Scientist: The target is large ribosomal subunit protein bL12 from Solidesulfovibrio magneticus: MSEITKEQVVDFIANMTVLELSQFIKELEEKFGVSAAAPAMGMMMAAPAAGEAAPAEEEKTEFDVILTNAGGNKIAVIKVVRALTGLGLKEAKAKVDELPSSIKEAVSKAEAEDAKKQLEESGATCEIK

The starting antibody Fv, numbered sequentially along each chain, is: VH: QVQLVQSGAEVKKPGASVKVSCKAFGYTFTDHNIHWVRQAPGQGLEWVGWIVVFANLARYAQKFQGRVTMTRDTSISTAYMELSRLRSDDTAVYYCARDDYENPDILVSWGQGTMVTVSS VL: DIQMTQSPSSVSASVGDRVTIACQASQYIDDDLNWYQQRPGKAPQLLIYAASNLQSGVPSRFSGSGSGTDFTLTINSLQPEDFATYYCQQGLGASLTFGGGTKLEIK

Structure prediction before any mutation:
Amino acid sequence: MSEITKEQVVDFIANMTVLELSQFIKELEEKFGVSAAAPAMGMMMAAPAAGEAAPAEEEKTEFDVILTNAGGNKIAVIKVVRALTGLGLKEAKAKVDELPSSIKEAVSKAEAEDAKKQLEESGATCEIK
Amino acid sequence: QVQLVQSGAEVKKPGASVKVSCKAFGYTFTDHNIHWVRQAPGQGLEWVGWIVVFANLARYAQKFQGRVTMTRDTSISTAYMELSRLRSDDTAVYYCARDDYENPDILVSWGQGTMVTVSS
Amino acid sequence: DIQMTQSPSSVSASVGDRVTIACQASQYIDDDLNWYQQRPGKAPQLLIYAASNLQSGVPSRFSGSGSGTDFTLTINSLQPEDFATYYCQQGLGASLTFGGGTKLEIK
Repeated sequence: MSEITKEQVVDFIANMTVLELSQFIKELEEKFGVSAAAPAMGMMMAAPAAGEAAPAEEEKTEFDVILTNAGGNKIAVIKVVRALTGLGLKEAKAKVDELPSSIKEAVSKAEAEDAKKQLEESGATCEIK
Repeated sequence: QVQLVQSGAEVKKPGASVKVSCKAFGYTFTDHNIHWVRQAPGQGLEWVGWIVVFANLARYAQKFQGRVTMTRDTSISTAYMELSRLRSDDTAVYYCARDDYENPDILVSWGQGTMVTVSS
Repeated sequence: DIQMTQSPSSVSASVGDRVTIACQASQYIDDDLNWYQQRPGKAPQLLIYAASNLQSGVPSRFSGSGSGTDFTLTINSLQPEDFATYYCQQGLGASLTFGGGTKLEIK
């Protein structure tokens, strides 16, 4: 412990490929029981000391599903909204009648896409933001 | 005429699972949802959960969370309820019921019921 | 979950009598209350939906009233086929819940 300096750790990280760094971050997340969330200003900045890696694409980690149009079958949309949200009938009707409305907030991309698929199968139009 | 025909009676041991089927006739299966309601001998009605048929999306009463799965096969107009880790107090008649097209809270047509007996 | 309380739990009556069954919700449910009849050994059957609307094919001697939290099923001029168990059910919440039932028996 006392033989490893901060500078040595920085140098080790700086000499990693993007793939190696990604794997290392995953190992750290598991070890410490945390998740490294993508920053709003991007995950990766240019100009690493050992050479320039291509800029990583900025990745959102939280998404909202916004219902924008109920389509021709509000009843089907209300049923899906109730199942997706756990809302009672009155609140679900309000979400479908008072557009645009948020159906899911701050969820994963996978959850947002699944909710969008379910809502669109009922004839609705929705956006992931 | 709307008709829901359920699978036959089942006898199970504690810890096992049961899967009850409910085949729908006389309507467009995907236009309506299926609820599952059970009734222990001599007792009242207890809602287990429902499935939005066209979406294959189910919600369950809190009591059954983690032990029940509701699915369906639209190609044969059939809904399923699977209850796992059975206990003696799961002994009941299990009904499927079809909702109203406009209001999913109204259980218009009921199956004949499936007796599930859980005993050692 | 919204709890539904039915009273009485049983009632004895004669053919031709008028019977009233009460159902109370633990919170406001507007008119989102349904009534079912269950004859012995049979599946339940819908009688009344949305508190007061008679399901198709149900005799006019059945009627429902109420809104908010207090609901009533009334059977006028009982017939032999009316001796059954009756359940109220709410659907406003995320889960459907039923009353405990009222068994109507021949005196």

All structures and binding changes here come from computational predictions for each variant, not from measurements.

The first round changes heavy Asp31, which only grazes target Lys79, to Ile. How does that alter the interaction?

Colleague: The predicted interaction is essentially unaltered, so the parent sequence stays. Ile31 hydrogen-bonds to target Lys79, but through its backbone, which requires no particular side chain. Nearby, heavy Tyr101 loses its packing against target Ile75.

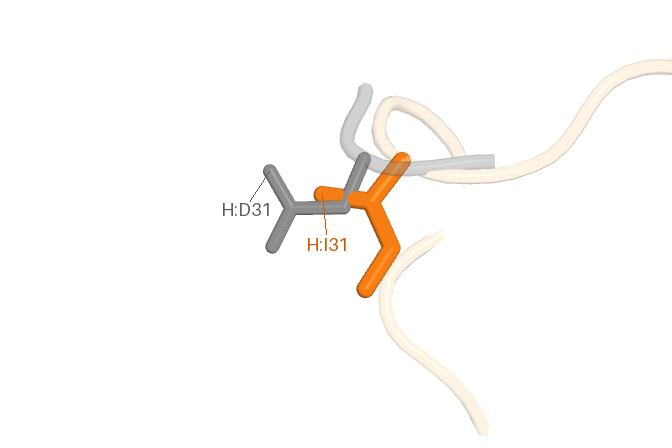
Heavy Asp31 to Ile, with the old side chain gray and the new one orange; target residues, blue in close-ups, are too distant to appear here. Only one of the repeated predictions is pictured each time, with dashes for its possible hydrogen bonds; only those that persist from model to model count as bonds in the text.

Scientist: Heavy Phe54 in CDR-H2 rests against target Ala76, Val80 and Ser122. Is binding weaker or stronger with Phe54 to Asn?

Colleague: Weaker, the model predicts. The variant cannot be placed on the target with confidence, so its contacts are unknown. A small polar amide is probably a poor substitute for an aromatic ring on this largely nonpolar patch.

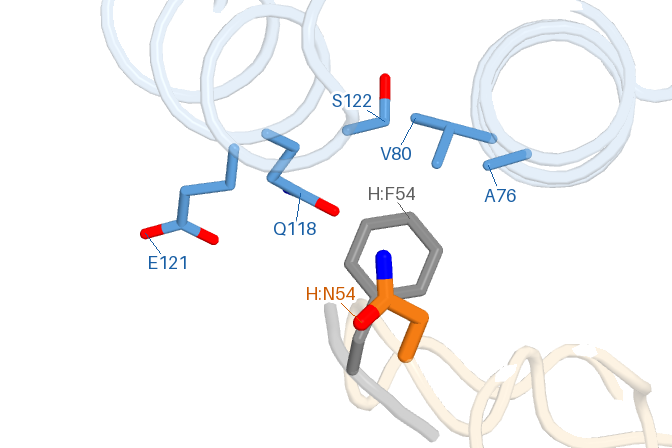
Heavy Phe54 to Asn, with target Ala76, Val80, Gln118, Glu121 and Ser122.

Scientist: Heavy Pro104 in CDR-H3 hardly reaches target Arg82. Would Pro104 to Asp strengthen the grip?

Colleague: Yes, predicted binding strengthens greatly, and this becomes the parent sequence. Asp104 forms a salt bridge with target Arg82, while heavy Phe54 gains contact with target Lys79. The likely benefit is a negative charge beside a positive group that proline could not pair with.

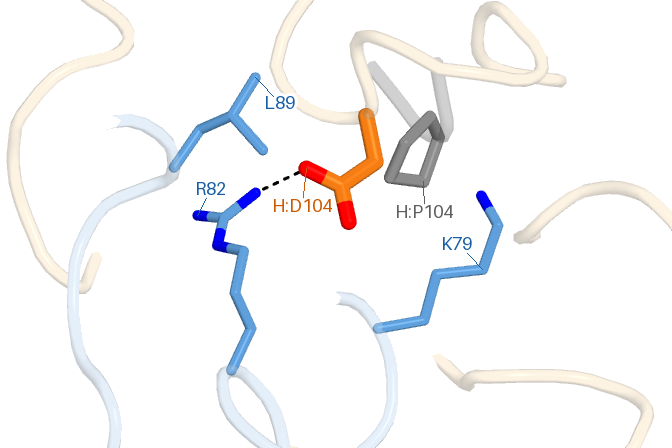
Heavy Pro104 to Asp, with target Lys79, Arg82 and Leu89.

Scientist: Heavy Tyr101 lies against target Ile75, and its backbone hydrogen-bonds to target Lys79. Is Tyr101 to Leu worth pursuing?

Colleague: No, it is predicted to bind worse. The backbone bond survives, and heavy Asp31 adds another to the same lysine, but the packing against target Ile75 disappears. Leucine is hydrophobic, yet apparently lacks the ring's reach or shape.

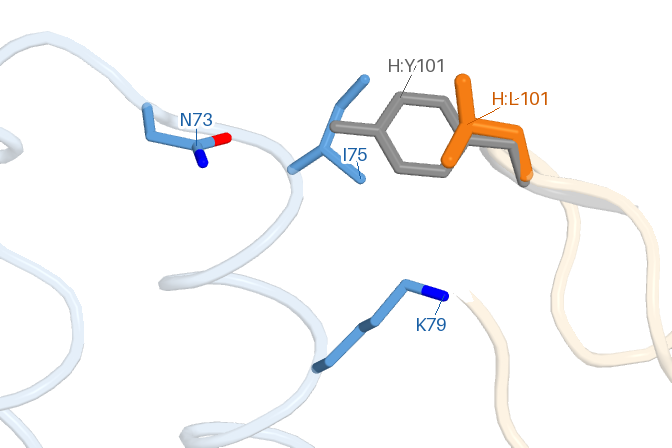
Heavy Tyr101 to Leu, with target Asn73, Ile75 and Lys79.

Scientist: Heavy Asn103 brushes target Leu89 and Lys93. Could Asn103 to Ile cost the binder some grip?

Colleague: Yes, the modelled grip loosens. Ile103 finds no lasting contact. Despite new hydrogen bonds elsewhere, heavy Tyr101 comes off target Ile75, and light Asp30 loses its salt bridge to target Lys90. A branched, nonpolar residue may unsettle this polar stretch of CDR-H3.

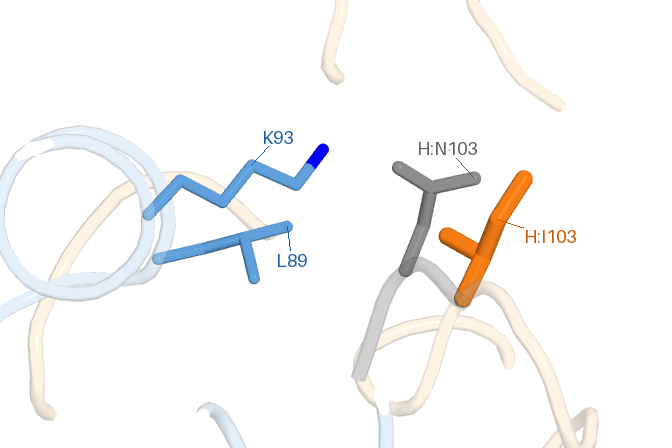
Heavy Asn103 to Ile, with target Leu89 and Lys93.

Scientist: Back to heavy Tyr101, which contacts target Ile75 and Lys79. Does Tyr101 to Glu improve binding, or is it a liability?

Colleague: It's a predicted liability. Like leucine, glutamate keeps the backbone bond to target Lys79 and loses the packing against target Ile75. A negative charge near the lysine does not seem to make up for the missing ring.

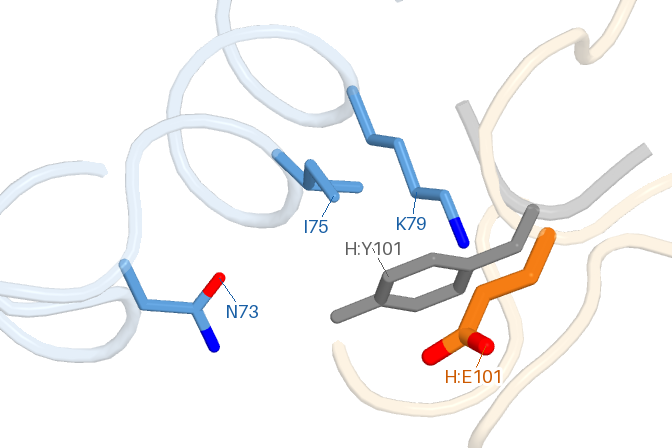
Heavy Tyr101 to Glu, with target Asn73, Ile75 and Lys79.

Scientist: Light Leu92 in CDR-L3 has only glancing contact with target Gly88, Leu89 and Lys90. What does Leu92 to Glu do to the interaction?

Colleague: The computed interaction is enhanced, and the mutation joins the parent sequence. Glu92 skims the same residues, so the contacts don't explain the gain. Longer-range attraction to target Lys90 is one possibility.

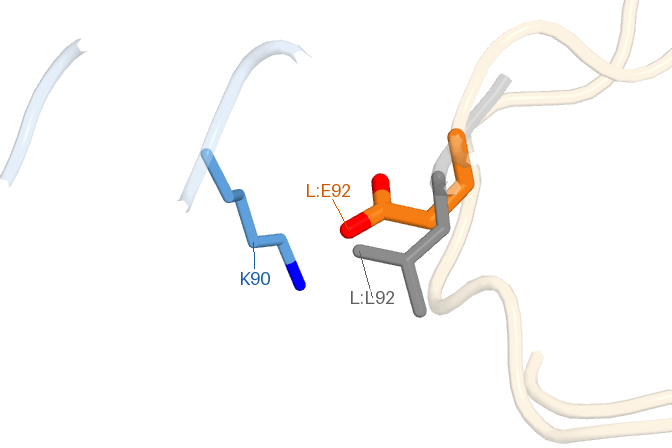
Light Leu92 to Glu, with target Lys90.

Scientist: Heavy Ala55 sits just within reach of target Val80 and Gln118. Weaker or stronger with Ala55 to Tyr?

Colleague: Far weaker, by prediction. Tyr55 settles on target Ala76, Val80 and Ser122, exactly the contacts that heavy Phe54 now loses. The larger side chain appears to displace its neighbour from a patch that suits the phenylalanine better.

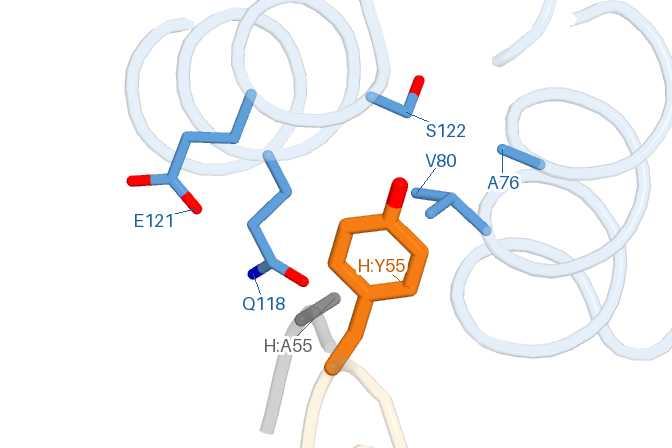
Heavy Ala55 to Tyr, with target Ala76, Val80, Gln118, Glu121 and Ser122.

Scientist: Light Asp30 in CDR-L1 lies against target Lys90 and forms a salt bridge with it. Would Asp30 to Tyr tighten the grip?

Colleague: No, predicted binding stays roughly where it was, and the parent sequence is kept. Tyr30 still lies against the lysine, without the charge pairing. That packing, or a new hydrogen bond from heavy Asn103 to target Lys93, may offset the loss.

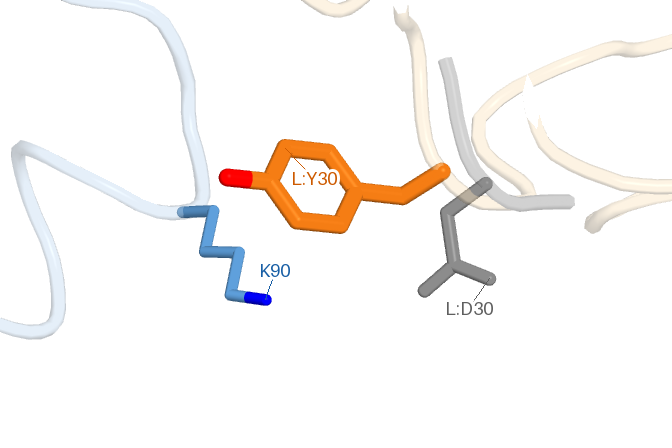
Light Asp30 to Tyr, with target Lys90.

Scientist: Heavy Leu57 covers target Val80, Ala83 and Leu84. Is Leu57 to Met worth pursuing?

Colleague: Not for binding, which is predicted to be about the same. Met57 keeps target Ala83 and Leu84 and trades target Val80 for Phe12 and Gln118. Its neighbours also reach target Gln8 and Asn15, to no evident benefit. Either hydrophobic side chain seems adequate here.

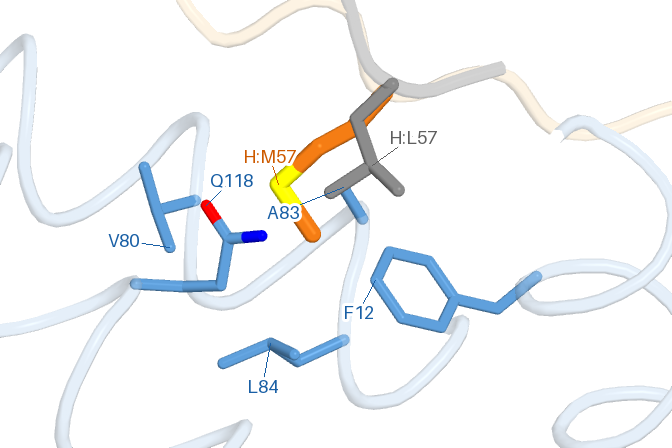
Heavy Leu57 to Met, with the old binder laid onto the new pose beside target Phe12, Val80, Ala83, Leu84 and Gln118.

Scientist: Heavy Asp31 still only grazes target Lys79. Could Asp31 to Lys cost any grip?

Colleague: No, the computed grip stays much as before. Lys31 is equally peripheral, which probably explains why reversing the charge is tolerated. A new salt bridge from heavy Arg85 in the framework to target Glu30 brings no net gain.

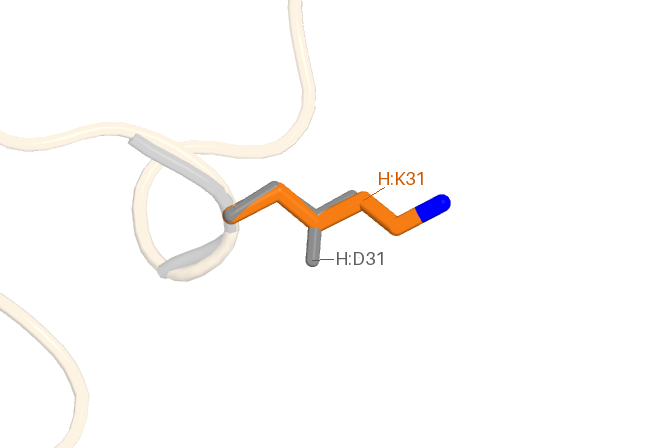
Heavy Asp31 to Lys, with the old binder laid onto the new pose and no target residue near enough to draw.

Scientist: Heavy Arg59 hydrogen-bonds to the backbone of target Ala83 and lies across target Ala83 and Gly86. Is Arg59 to Asn an improvement or a liability?

Colleague: A liability, according to the prediction. Asn59 preserves the hydrogen bond but loses the packing. That suggests arginine's long side chain matters for the surface it covers as well as for its polar tip.

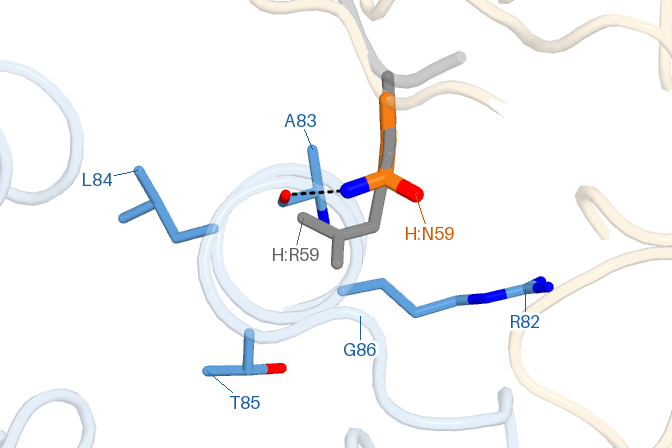
Heavy Arg59 to Asn, with target Arg82, Ala83, Leu84, Thr85 and Gly86.

Scientist: This round repeats heavy Tyr101 to Glu, now with light Glu92 in the parent sequence. The tyrosine still contacts target Ile75 and Lys79. How does the interaction change?

Colleague: It is greatly diminished in the model. Again the backbone bond to target Lys79 remains and the packing against target Ile75 goes. Backbone hydrogen bonds gained by heavy Asp31 and light Glu92 don't rescue it, which again points to the ring.

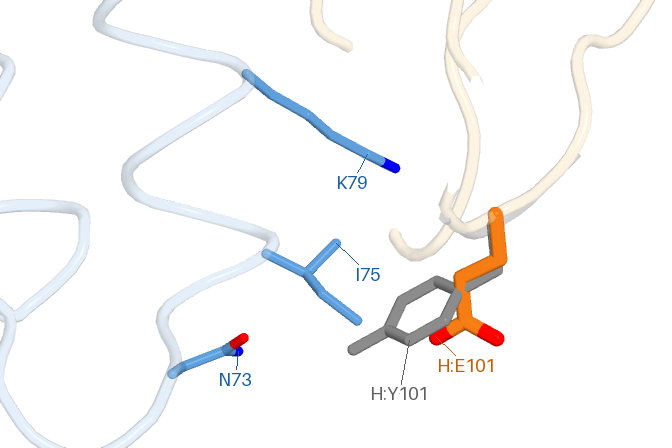
Heavy Tyr101 to Glu in the light Glu92 background, with target Asn73, Ile75 and Lys79.

Scientist: Heavy Asn33 in CDR-H1 makes marginal contact with target Lys79. Weaker or stronger with Asn33 to Asp?

Colleague: Slightly weaker, as modelled. Asp33 packs against target Lys79 and forms a salt bridge, and heavy Asp99 pairs with that lysine too. However, heavy Leu57 loses target Leu84, and heavy Arg59 loses its packing against target Ala83. Those losses may outweigh the new charge pairs.

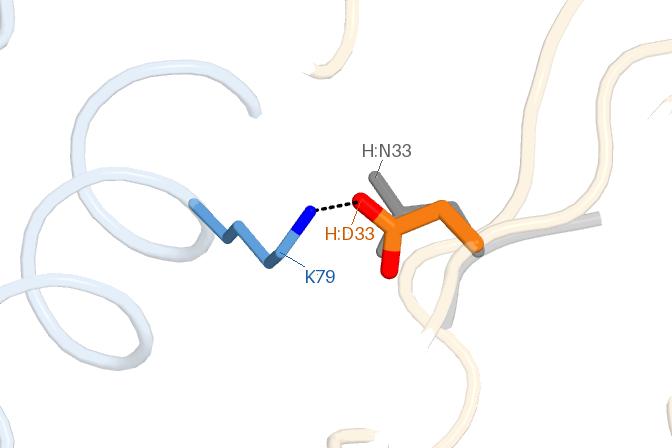
Heavy Asn33 to Asp, with target Lys79.

Scientist: Light Gly91 in CDR-L3 hydrogen-bonds to target Arg82 through its backbone. Would Gly91 to Met strengthen the grip?

Colleague: Yes, it strengthens predicted binding and enters the parent sequence. Met91 itself has no stable contact with the target, but salt bridges appear from heavy Asp99 to target Lys79 and from light Asp32 to target Lys90. The effect is presumably indirect: replacing a flexible glycine may steady the surrounding loops.

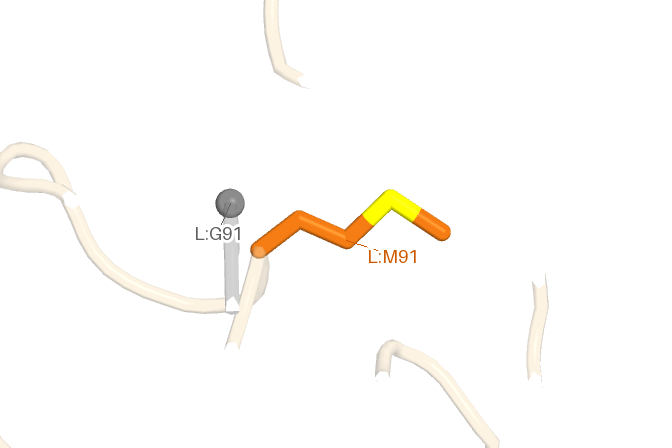
Light Gly91 to Met, with no target residue near enough to draw.

Scientist: Heavy Asn56 in CDR-H2 has no consistent contact with the target. Is Asn56 to Gly worth pursuing?

Colleague: Not for binding; the prediction hardly moves. Gly56 doesn't engage the target either. The salt bridge from heavy Asp99 to target Lys79 disappears, so that bridge alone is unlikely to explain the previous round's gain.

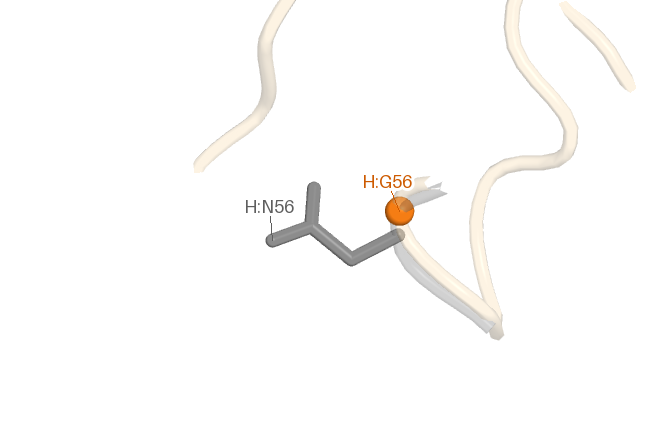
Heavy Asn56 to Gly, with no target residue near enough to draw.

Scientist: Heavy His32 in CDR-H1 also lacks a regular partner on the target. Could His32 to Tyr loosen the grip?

Colleague: No, the expected grip stays about the same, and Tyr32 finds no partner either. Heavy Gln62 and Lys63 pick up contacts toward the target's N-terminus, while CDR-H3 gives up some with target Lys79, Arg82 and Leu89. These shifts may cancel out.

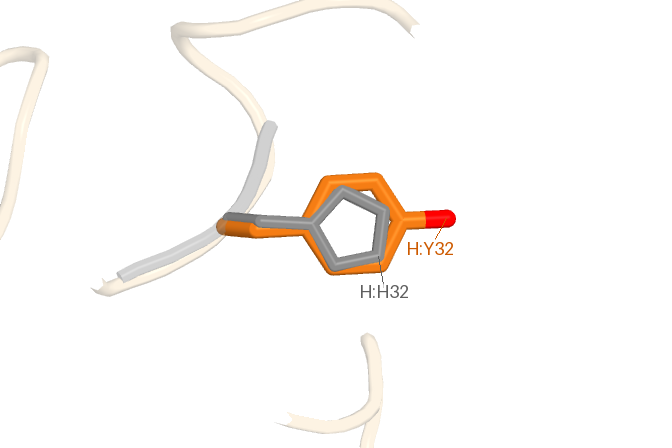
Heavy His32 to Tyr, with the old binder laid onto the new pose and no target residue near enough to draw.

Scientist: Heavy Asn33 to Asp returns, now alongside light Met91. The asparagine still just brushes target Lys79. Does the mutation help, or is it a liability?

Colleague: It's a liability in the prediction. Asp33 again forms its salt bridge with target Lys79, and heavy Leu57 again loses target Leu84. Heavy Tyr101 also loses its backbone bond to the lysine. Pairing with that lysine from here may pull other contacts out of alignment.

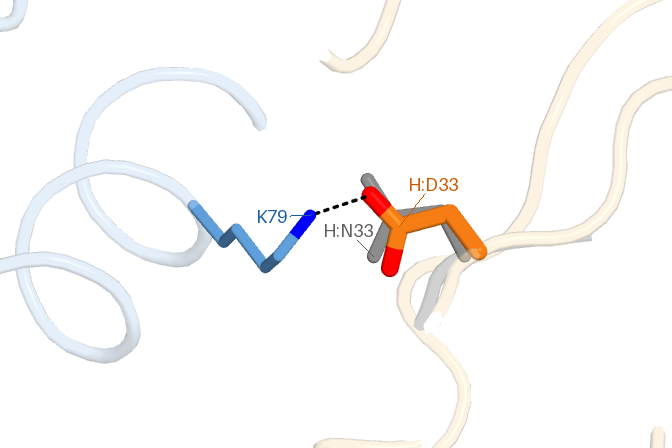
Heavy Asn33 to Asp in the light Met91 background, with target Lys79.

Scientist: Heavy Val52 in CDR-H2 rests on target Lys79. How does Val52 to Leu alter the interaction?

Colleague: It leaves the predicted interaction practically unaltered. Leu52 extends its reach to target Val80 and Ala83, but heavy Asp99 and Asp104 lose their salt bridges to target Lys79. The extra packing seems to be traded against charge pairing.

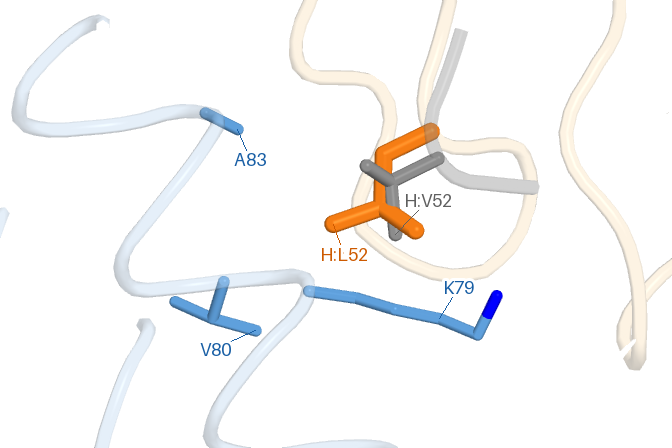
Heavy Val52 to Leu, with target Lys79, Val80 and Ala83.

Scientist: Which design comes out best overall?

Colleague: The one carrying heavy Pro104 to Asp, light Leu92 to Glu and light Gly91 to Met. It is predicted to bind far better than the starting design, with moderate confidence in the modelled interface. Its sequence is: VH: QVQLVQSGAEVKKPGASVKVSCKAFGYTFTDHNIHWVRQAPGQGLEWVGWIVVFANLARYAQKFQGRVTMTRDTSISTAYMELSRLRSDDTAVYYCARDDYENDDILVSWGQGTMVTVSS VL: DIQMTQSPSSVSASVGDRVTIACQASQYIDDDLNWYQQRPGKAPQLLIYAASNLQSGVPSRFSGSGSGTDFTLTINSLQPEDFATYYCQQMEGASLTFGGGTKLEIK

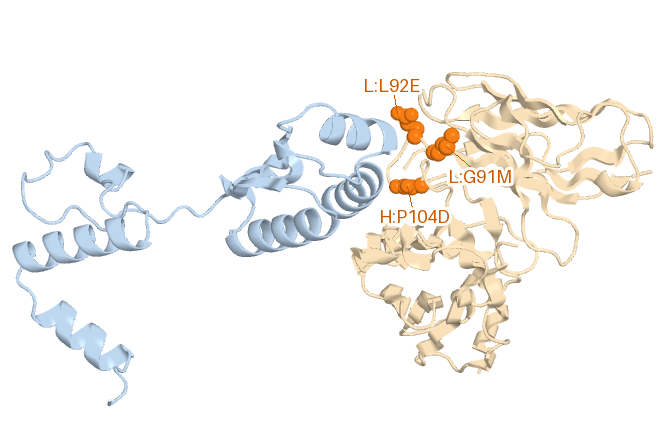
The whole final complex, with the target pale blue, the binder pale orange and the side chains that differ from the start as orange spheres.

Scientist: What does this target want from a binder?

Colleague: The predictions favor acidic side chains facing its positive charges. Heavy Asp104, the largest gain, pairs with target Lys79 and Arg82 in the final model, supported by heavy Asp99 and Asp105. Light Asp30 and Asp32 pair with target Lys90, although Asp30 is replaceable by tyrosine. Glutamate at light 92 and methionine at light 91 are favored despite little direct contact.

They also favor keeping the packing along the target's helices. That means aromatic rings at heavy 54, over target Ala76 and Val80, and at heavy 101, beside target Ile75. It also means leucine or methionine at heavy 57, against target Ala83 and Leu84, and the long arginine at heavy 59. Heavy 31, 32, 52 and 56 tolerate the mutations tried, without gain.

The predictions argue against removing either ring, shortening heavy Arg59, crowding heavy Phe54 with a bulky residue at heavy 55, or putting isoleucine at heavy 103. Even negative charge needs the right position: glutamate at heavy 101 and aspartate at heavy 33 both weaken predicted binding, the latter despite making a new salt bridge.